# What Does This ArsR-Family Surface Ask of a Nanobody?

The target is an ArsR family transcriptional regulator from Gammaproteobacteria, a family of DNA-binding repressors. The site poses a mixed chemical problem. A strand offers greasy I26, W27 and F28, with V37 and L81 nearby. Around them sit acidic D25, D29 and D79 and basic K14 and R85. A binder has to cover the greasy part while satisfying the charges.

The binder is a nanobody that reaches the site mainly through its CDR3 loop, helped by R27 in CDR1. Everything here, structures and binding effects alike, is computed, not measured. Residues are numbered sequentially along each chain shown.

Target sequence: MKNAKQSRCVIGIKGQSPDPDFPVDIWFDSLKSVANVLSKENQQLLKVIAEQQPQSVTELATLTGRAVSNVSRTLKTLDGLGIVRLVSSDYANTKKIELEYQKFLVLV

Starting binder, the first parent sequence: QVQLVESGGGLVQAGGSLRLSCAASGRSLSDYDVGWFRQAPGKEREFVAAISRSGGSTYYADSVKGRFTISRDNAKNTVYLQMNSLKPEDTAVYYCAAIYLLKTPTSSISRIYWGQGTQVTVSS

Computed backbone of the complex, before any changes:
Amino acid sequence: MKNAKQSRCVIGIKGQSPDPDFPVDIWFDSLKSVANVLSKENQQLLKVIAEQQPQSVTELATLTGRAVSNVSRTLKTLDGLGIVRLVSSDYANTKKIELEYQKFLVLV
Amino acid sequence: QVQLVESGGGLVQAGGSLRLSCAASGRSLSDYDVGWFRQAPGKEREFVAAISRSGGSTYYADSVKGRFTISRDNAKNTVYLQMNSLKPEDTAVYYCAAIYLLKTPTSSISRIYWGQGTQVTVSS
């Protein structure tokens, strides 16, 4: 019992009526905004996080072939939205990266 | 994930005071606007008060202005609602919410974390 949280992030589009059977975790203003945040590249980033459990932003950038600055900016956005969690280490100036969800459900 | 735990609710006589606390774990509240909402039996959840992530702006529903004060203590990762001059119509379950808003000129994306609520009952 290491992770008691929901495995699914529910995404809604602003303007929709709430559905009590599918409480929304994150509201986007459009499907275009969803596609920008959950782009193919970012989905692959999440897959690498889940499978390889990188111990730093630099390691994740190397594993994905992306610039460190690009990965860092993306992770900050995903962390703020609660899709990943960045945990700072005082001793090594590194950030552990934890995936908060395994699946996404987009309500249209 | 942000976990929010409200406390400080209870039974109080009209005219009395309570201070609610919303303690966060998992993340610092310094990145979030925080609001208090309440829901009385049979009614919709309604806005009570909010404080910006910087602490520089506070907002209140008209029904509580002058009686309630929202504040934050970043060192304790906690937001407070001081409720004075309580009335029976203030009876409700009070929820705190941590709100992350990402705005660009072309998009608006938001995430809200809710607490489980604390009961406030104001008797005559």
């Amino acid at each position: 019992m290491k992770n008691a949280k929901q495995s699914r992030c529910v995404i809604g589009i602003k303007g929709q009526s709430p559905d009590p059977d599918f409480p929304v975790d994150i509201w986007f203003d459009s499907l275009k905004s969803v596609a920008n945040v959950l782009s193919k590249e970012n989905q692959q980033l999440l897959k690498v996080i889940a499978e390889q459990q990188p111990q730093s932003v630099t390691e994740l950038a190397t594993l994905t072939g992306r610039a460190v600055s690009n990965v860092s900016r993306t992770l900050k956005t995903l962390d703020g939205l609660g899709i990943v969690r960045l945990v700072s280490s005082d001793y090594a100036n590194t950030k552990k990266i934890e995936l908060e969800y395994q699946k996404f459900l987009v309500l249209v | 994930q942000v976990q929010l735990v409200e406390s400080g609710g209870g039974l109080v006589q009209a005219g009395g005071s309570l201070r609610l606390s919303c303690a966060a774990s998992g993340r610092s509240l310094s990145d979030y606007d925080v609001g208090w909402f309440r829901q009385a039996p049979g009614k919709e959840r309604e806005f009570v008060a909010a404080i910006s992530r910087s602490g520089g702006s506070t907002y209140y529903a008209d029904s509580v202005k002058g009686r309630f004060t929202i504040s934050r203590d970043n060192a304790k990762n906690t937001v407070y609602l001081q409720m004075n001059s309580l009335k029976p119509e203030d009876t409700a379950v009070y929820y705190c919410a941590a709100i992350y808003l990402l705005k660009t000129p072309t998009s608006s994306i938001s995430r809200i974390y809710w607490g489980q609520g604390t009961q406030v009952t104001v008797s005559s």

## R111→N

Problem: R111 sits late in CDR3. How would R111→N change the interaction with the target?

Solution: It would weaken it greatly, by prediction. In the parent sequence, R111's side chain hydrogen-bonds to the backbone of target D25 and L81 and to Y101, and lies against D25, I26 and L81. The mutant gives no reliable modelled pose, so its new contacts can't be read. Asparagine is shorter and uncharged, and probably can't span the same partners. The parent stays.

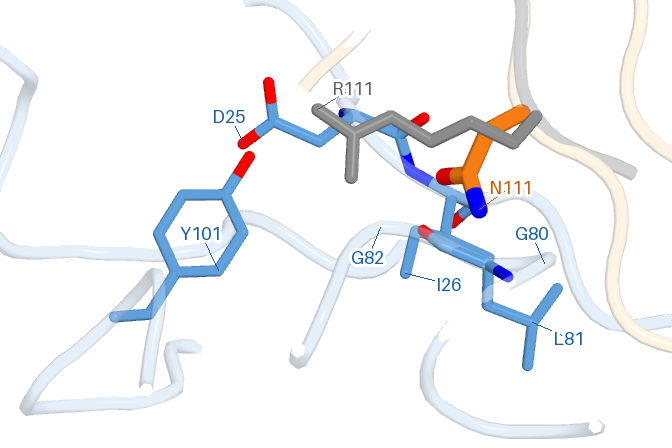
R111→N laid onto the earlier pose, near target D25, I26, L81 and Y101; old side chain gray, new one orange, target residues blue. These views use one predicted model apiece and draw its polar contacts as dashes; the discussion ignores those that don't recur across predictions.

## S108→H

Problem: S108 lies mid-CDR3. What would you expect if S108→H were applied to the binder and then tested against the target?

Solution: Expect roughly unchanged binding, according to the model. Serine's hydrogen bond to target K14 disappears, but the backbone bonds to D29 remain. Those bonds don't depend on the side chain's identity, which may be why the swap is tolerated. The parent sequence is kept.

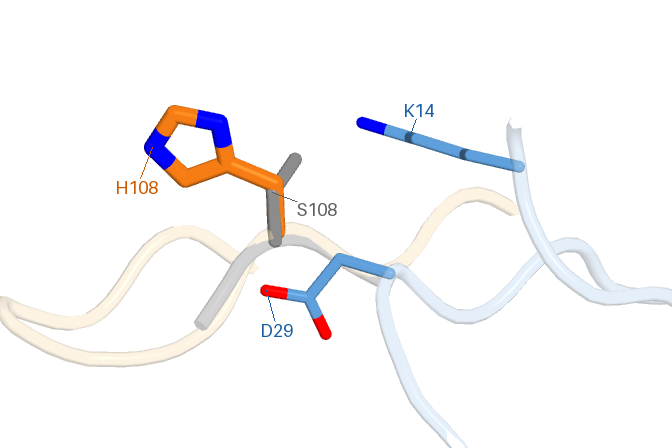
S108→H beside target K14 and D29.

## L101→R/S110→M

Problem: Both positions are in CDR3. If we make L101→R/S110→M, do we lose affinity?

Solution: No, the prediction is that we gain it. M110 keeps the backbone bond to target W27 and now also rests against that residue, a reasonable match of greasy with aromatic. R101 finds no lasting partner, where L101 had only grazed K14. The swaps came together, so the credit can't be divided. Both enter the parent sequence.

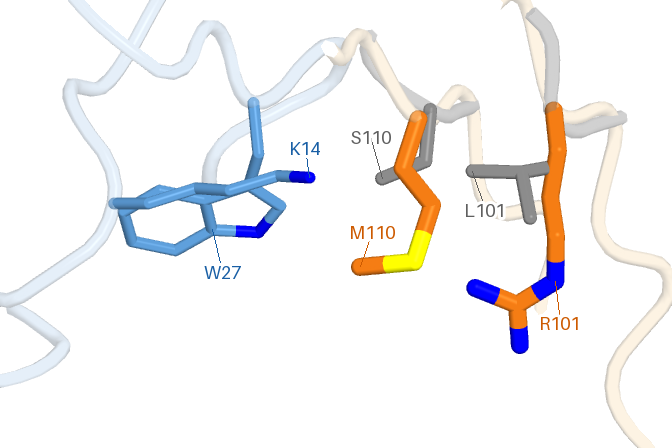
L101→R and S110→M, with target K14 and W27.

## I109→M/M110→T

Problem: These neighbors sit at the center of CDR3. How would I109→M/M110→T change the interaction with the target?

Solution: It likely wouldn't change it, the model says. M109 still covers target F28 and L81 and adds V37, while T110 keeps the backbone bond to W27 but loses methionine's contact with it. A gain at one position may offset a loss at the other. Neither swap is carried forward.

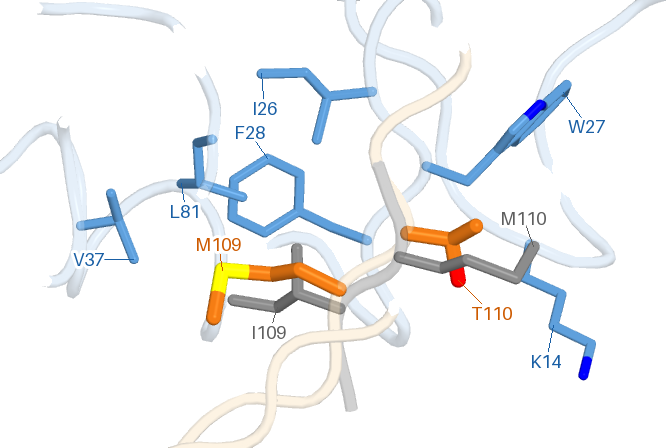
I109→M and M110→T, among target K14, I26, W27, F28, V37 and L81.

## R27→K/Y100→V/S108→G/Y113→K

Problem: One swap is in CDR1 and three are in CDR3. What would you expect if all four were applied to the binder and then tested against the target?

Solution: Expect much weaker binding, by prediction. The parent's R27 forms a salt bridge with target D79, Y100 covers G80 and L81, and S108 bonds to K14 and D29; Y113 makes only marginal contact. The mutant has no dependable pose. Valine removes an aromatic ring and glycine a hydroxyl, but with four swaps at once the blame can't be assigned. The parent stands.

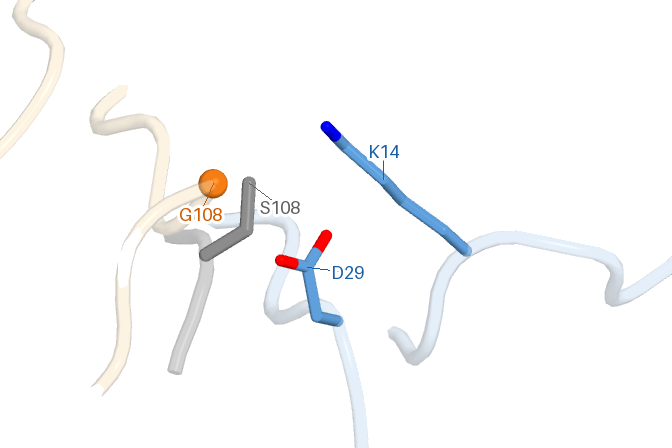
S108→G beside target K14 and D29.

## Y100→I/S108→G

Problem: Both swaps are in CDR3. If we make Y100→I/S108→G, do we lose affinity?

Solution: Yes, predicted affinity falls sharply. Again the model finds no trustworthy pose. At stake are tyrosine's coverage of target G80 and L81 and serine's side-chain bond to K14. Both new residues are smaller and less polar, though this pair alone can't show which matters more. The parent is unchanged.

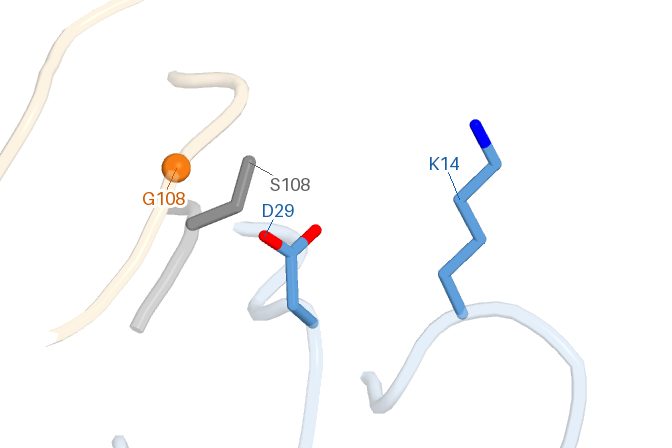
S108→G in this mutant, beside target K14 and D29.

## Y100→I

Problem: Here the CDR3 tyrosine changes alone. How would Y100→I change the interaction with the target?

Solution: It would weaken it, by prediction, though less severely than the previous pair. I100 holds no steady contact, so the cover over target G80 and L81 is gone, and R27 loses some of its contact with D79. Isoleucine lacks tyrosine's broad ring, a likely reason. The comparison suggests that S108→G adds harm of its own. The parent remains.

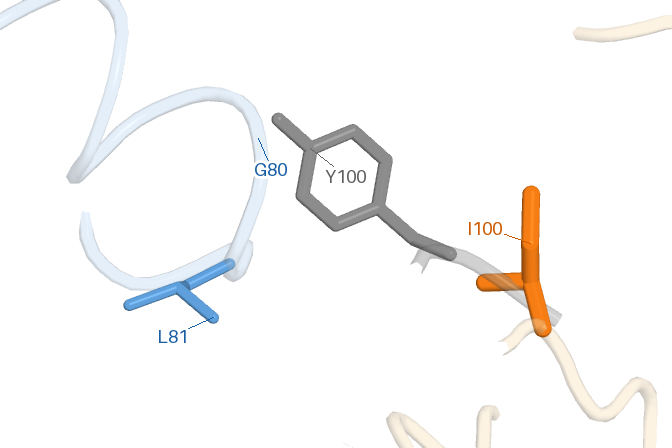
Y100→I facing target G80 and L81.

## S107→N/R111→L

Problem: Both positions are in CDR3. What would you expect if S107→N/R111→L were applied to the binder and then tested against the target?

Solution: Expect far weaker binding, likely, in the model's view. The parent's S107 bonds to target S33, and R111 bonds to Y101 and the backbone of D25 and L81. No confident placement survives. Leucine can keep greasy contact but can't hydrogen-bond through its side chain, which probably hurts; the share due to S107→N is unknown. Neither swap is kept.

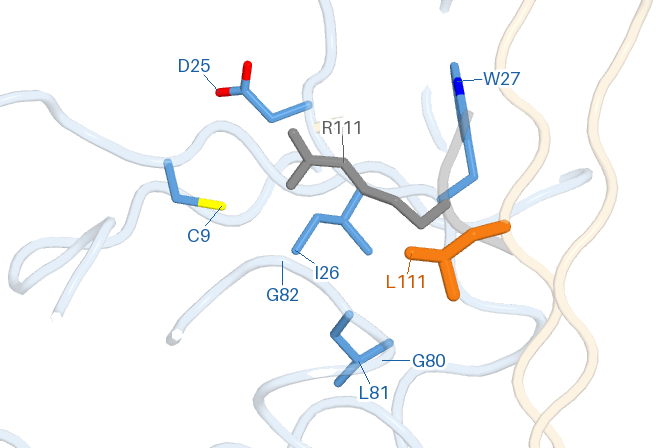
R111→L near target D25, I26, W27 and L81.

## T106→N/I112→F

Problem: These swaps sit toward either end of the CDR3 contact region. If we make T106→N/I112→F, do we lose affinity?

Solution: Yes, affinity is predicted to fall. F112 still covers target W27 and gains a backbone bond to D25, while N106 keeps only a marginal touch on D29. Elsewhere, R27 loses contacts with D79 and S107 loses its bond to S33. The weakened hold on D79 may contribute, but the two swaps can't be separated. The parent stays.

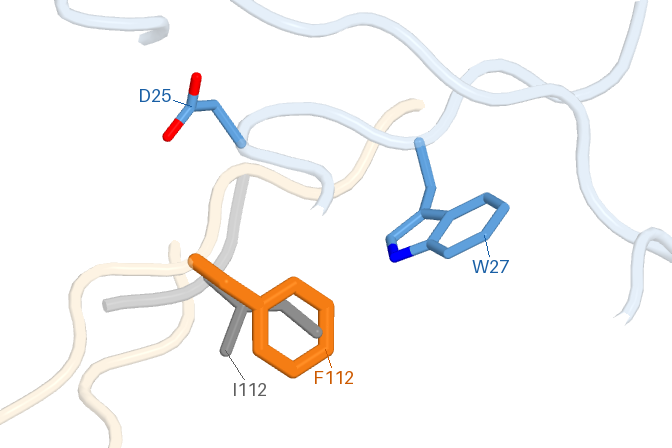
I112→F with target D25 and W27.

## Y100→H/S107→T

Problem: Two CDR3 side chains change. How would Y100→H/S107→T change the interaction with the target?

Solution: It would weaken it greatly, by prediction, with no stable pose to inspect. The parent's Y100 covers target G80 and L81, and S107 bonds to S33. Histidine is smaller and more polar than tyrosine, so it may cover that patch poorly. Threonine keeps the hydroxyl but adds bulk; its part is unresolved. The parent is retained.

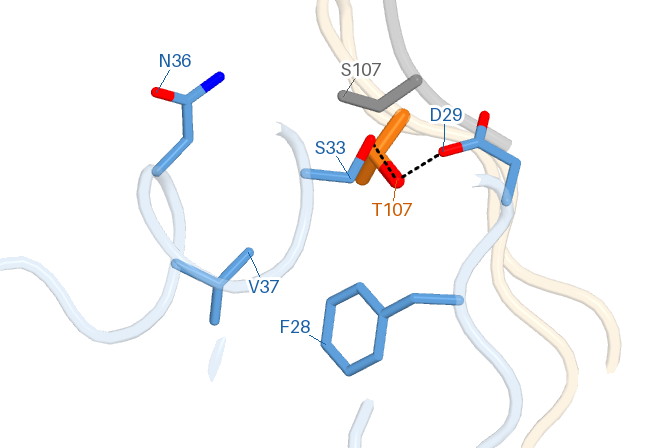
S107→T near target D29, S33 and N36.

## K103→Y/I109→M/M110→T/I112→E

Problem: Four CDR3 swaps arrive together, two of them seen before as a pair. What would you expect if they were applied to the binder and then tested against the target?

Solution: Expect stronger binding, probably, on the model's evidence. M109 reaches target V37 as well as F28 and L81, and T110 keeps its backbone bond to W27. E112 still covers W27 and gains a backbone bond to D25. Y103 touches nothing steadily. Since the 109/110 pair alone changed little, K103→Y, I112→E or the combination probably matters. All four join the parent sequence.

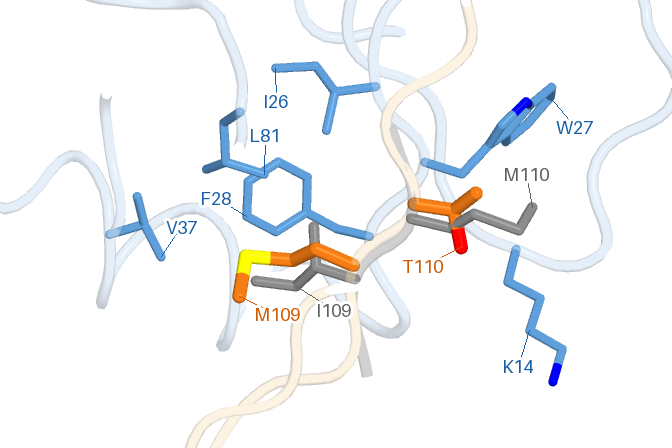
I109→M and M110→T, among target K14, W27, F28, V37 and L81.

## S107→A/M109→I/T110→S/E112→I

Problem: Again four CDR3 swaps, three at positions just changed. If we make them, do we lose affinity?

Solution: Yes, predicted affinity falls. A107 can't make serine's side-chain bond to target S33, and I109 gives up V37. S110 gains a bond to K14, and I112 keeps both its backbone bond to D25 and its contact with W27. The losses seem to outweigh the gains, but no single swap can be blamed. The parent stands.

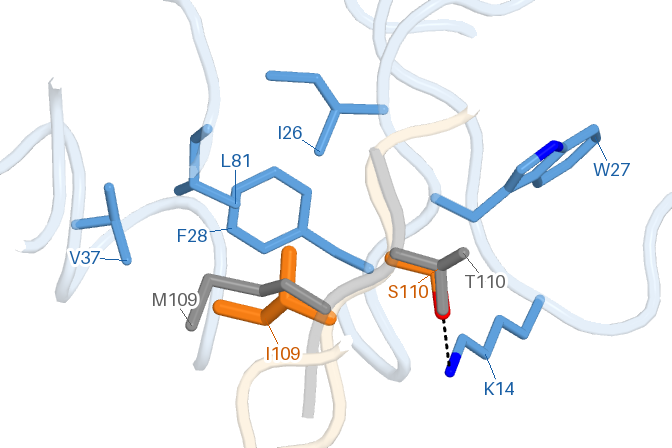
M109→I and T110→S, near target K14, W27, F28, V37 and L81.

## R101→P

Problem: This single swap is near the start of CDR3. How would R101→P change the interaction with the target?

Solution: It would strengthen it, by prediction. The contacts don't explain why: neither arginine nor proline holds the target, and S107 even loses its hydrogen bond to target S33, though it still touches that residue. Proline is stiff, so it may steady the loop, but that is only a guess. P101 enters the parent sequence.

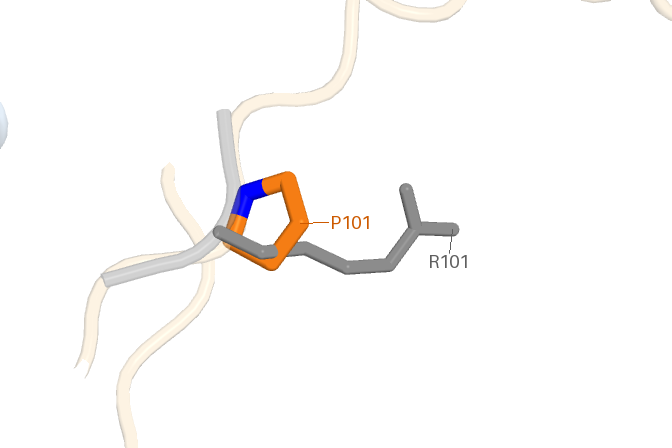
R101→P, with no target residue close enough to be drawn.

## S107→D/Y113→D

Problem: Two CDR3 residues become aspartate. What would you expect if S107→D/Y113→D were applied to the binder and then tested against the target?

Solution: Expect much weaker binding, likely, as modelled. The parent's S107 rests against target S33, and Y113 only grazes L81 and G82. The mutant has no convincing pose. New negative charge close to target D29 may repel, though the two swaps aren't separated. The parent is kept.

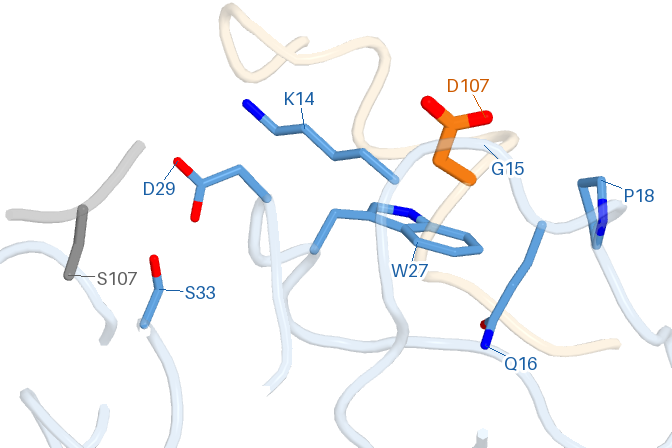
S107→D laid onto the earlier pose, near target K14, D29 and S33.

## Y100→F/S108→R

Problem: Both swaps are in CDR3. If we make Y100→F/S108→R, do we lose affinity?

Solution: Yes, the model predicts a loss. F100 still covers target G80, so the aromatic contact persists without the hydroxyl. R108 loses the bond to K14 and one of the backbone bonds to D29. Arginine near K14 places like charges together, a plausible reason, but the pair doesn't isolate it. Neither swap advances.

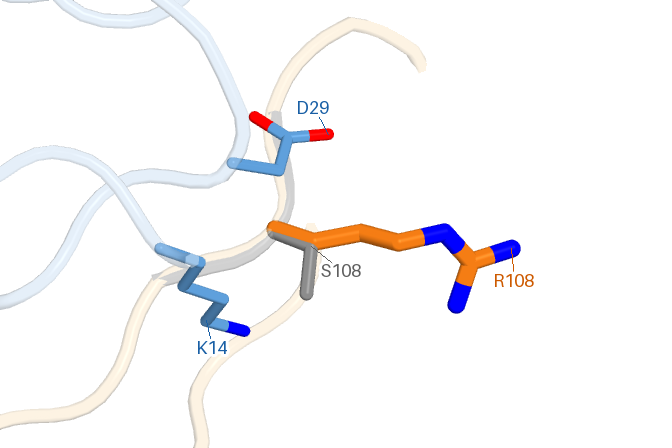
S108→R beside target K14 and D29.

## R27→L/T104→R/T106→S/S107→P

Problem: One CDR1 swap joins three in CDR3. How would this mutant change the interaction with the target?

Solution: It would weaken it greatly, by prediction, leaving no reliable pose. The parent's R27 pairs with target D79 and bonds to the backbone of V84, while T106 and S107 meet S33 and T104 grazes T77. Leucine has no charge to offer D79, a likely part of the problem, but four swaps are tangled here. The parent remains.

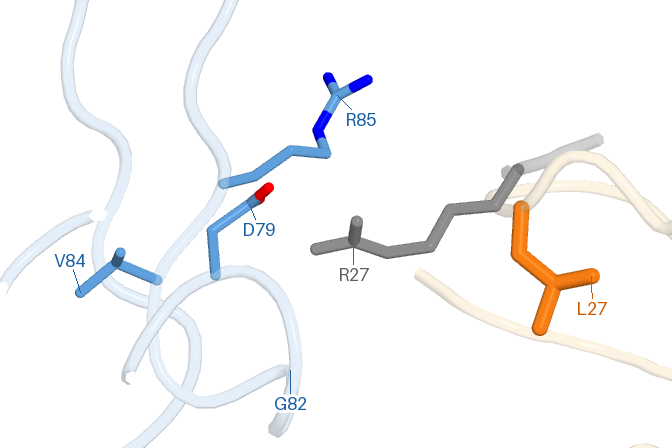
R27→L laid onto the earlier pose, near target D79, V84 and R85.

## R27→H

Problem: Now the CDR1 arginine changes alone. What would you expect if R27→H were applied to the binder and then tested against the target?

Solution: Expect far weaker binding, likely, in the model. This single swap puts arginine's salt bridge to target D79 and its bonds to the backbone of D79 and V84 at risk, and no confident pose emerges. Histidine is shorter and mostly uncharged at neutral pH, so it is probably a poor stand-in. The parent stays.

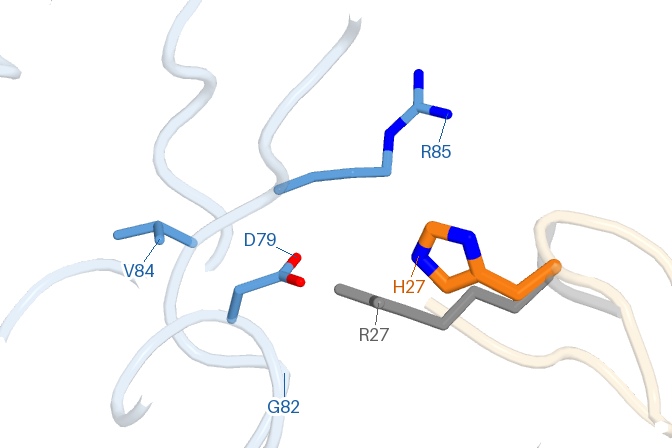
R27→H laid onto the earlier pose, near target D79, V84 and R85.

## Y100→W/E112→R

Problem: Two CDR3 residues become larger ones. If we make Y100→W/E112→R, do we lose affinity?

Solution: Yes, predicted affinity falls steeply. The parent's Y100 covers target G80, and E112 bonds to D25 and W27 while resting against W27. No dependable pose remains, and the contacts don't settle why: arginine's charge might have suited D25. Tryptophan's extra bulk is another suspect. The parent is unchanged.

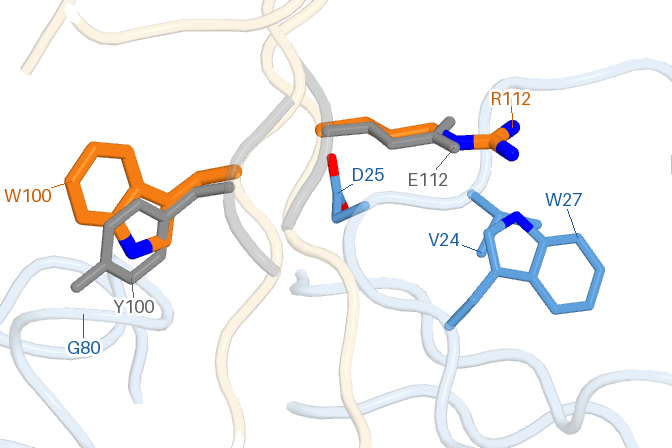
Y100→W and E112→R, near target D25, W27 and G80.

## The best design and what the target wants

The overall best is the parent sequence that R101→P produced. It is predicted to bind far better than the starting design, with moderate confidence in its interface.

Best binder: QVQLVESGGGLVQAGGSLRLSCAASGRSLSDYDVGWFRQAPGKEREFVAAISRSGGSTYYADSVKGRFTISRDNAKNTVYLQMNSLKPEDTAVYYCAAIYPLYTPTSSMTREYWGQGTQVTVSS

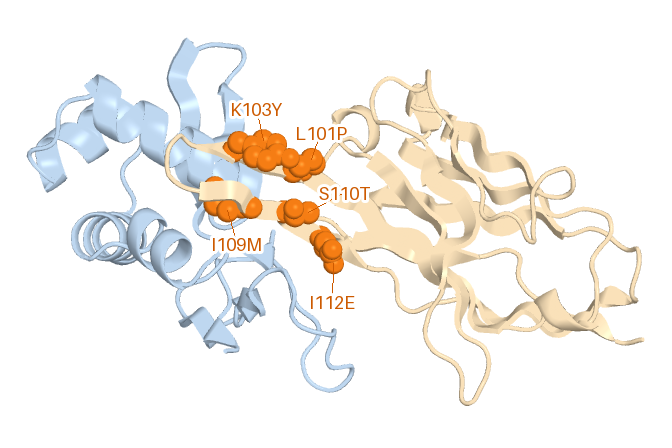
The whole complex, target pale blue and binder pale orange, with side chains that differ from the start as orange spheres.

The predictions favor a long, positively charged arginine at 27, facing target D79 and V84, and another at 111, reaching D25, L81 and Y101. R27→H and R111→N each fail badly alone, and no other replacement tried at either position succeeds.

At 100, they favor tyrosine over target G80. Isoleucine alone weakens binding; valine, histidine, phenylalanine and tryptophan appear only in losing combinations, so their own effects are less certain. At 107, small serine beside S33 looks best, since every mutant that changes it does worse, but always with company.

Position 108 is more forgiving: histidine is tolerated, so the side-chain bond to target K14 seems dispensable while the backbone holds D29. Glycine and arginine look riskier there, though neither was tried alone.

Along the strand, methionine at 109 suits greasy F28, V37 and L81, threonine at 110 fits beside W27, and glutamate at 112 works between D25 and W27. These belong to a winning set, not to proven single gains. Proline at 101 helps by itself without touching the target, a reminder that contacts don't tell everything.

What to avoid, on these predictions, is trimming or neutralizing the two arginines, stripping the ring from Y100, and changing several anchor residues at once.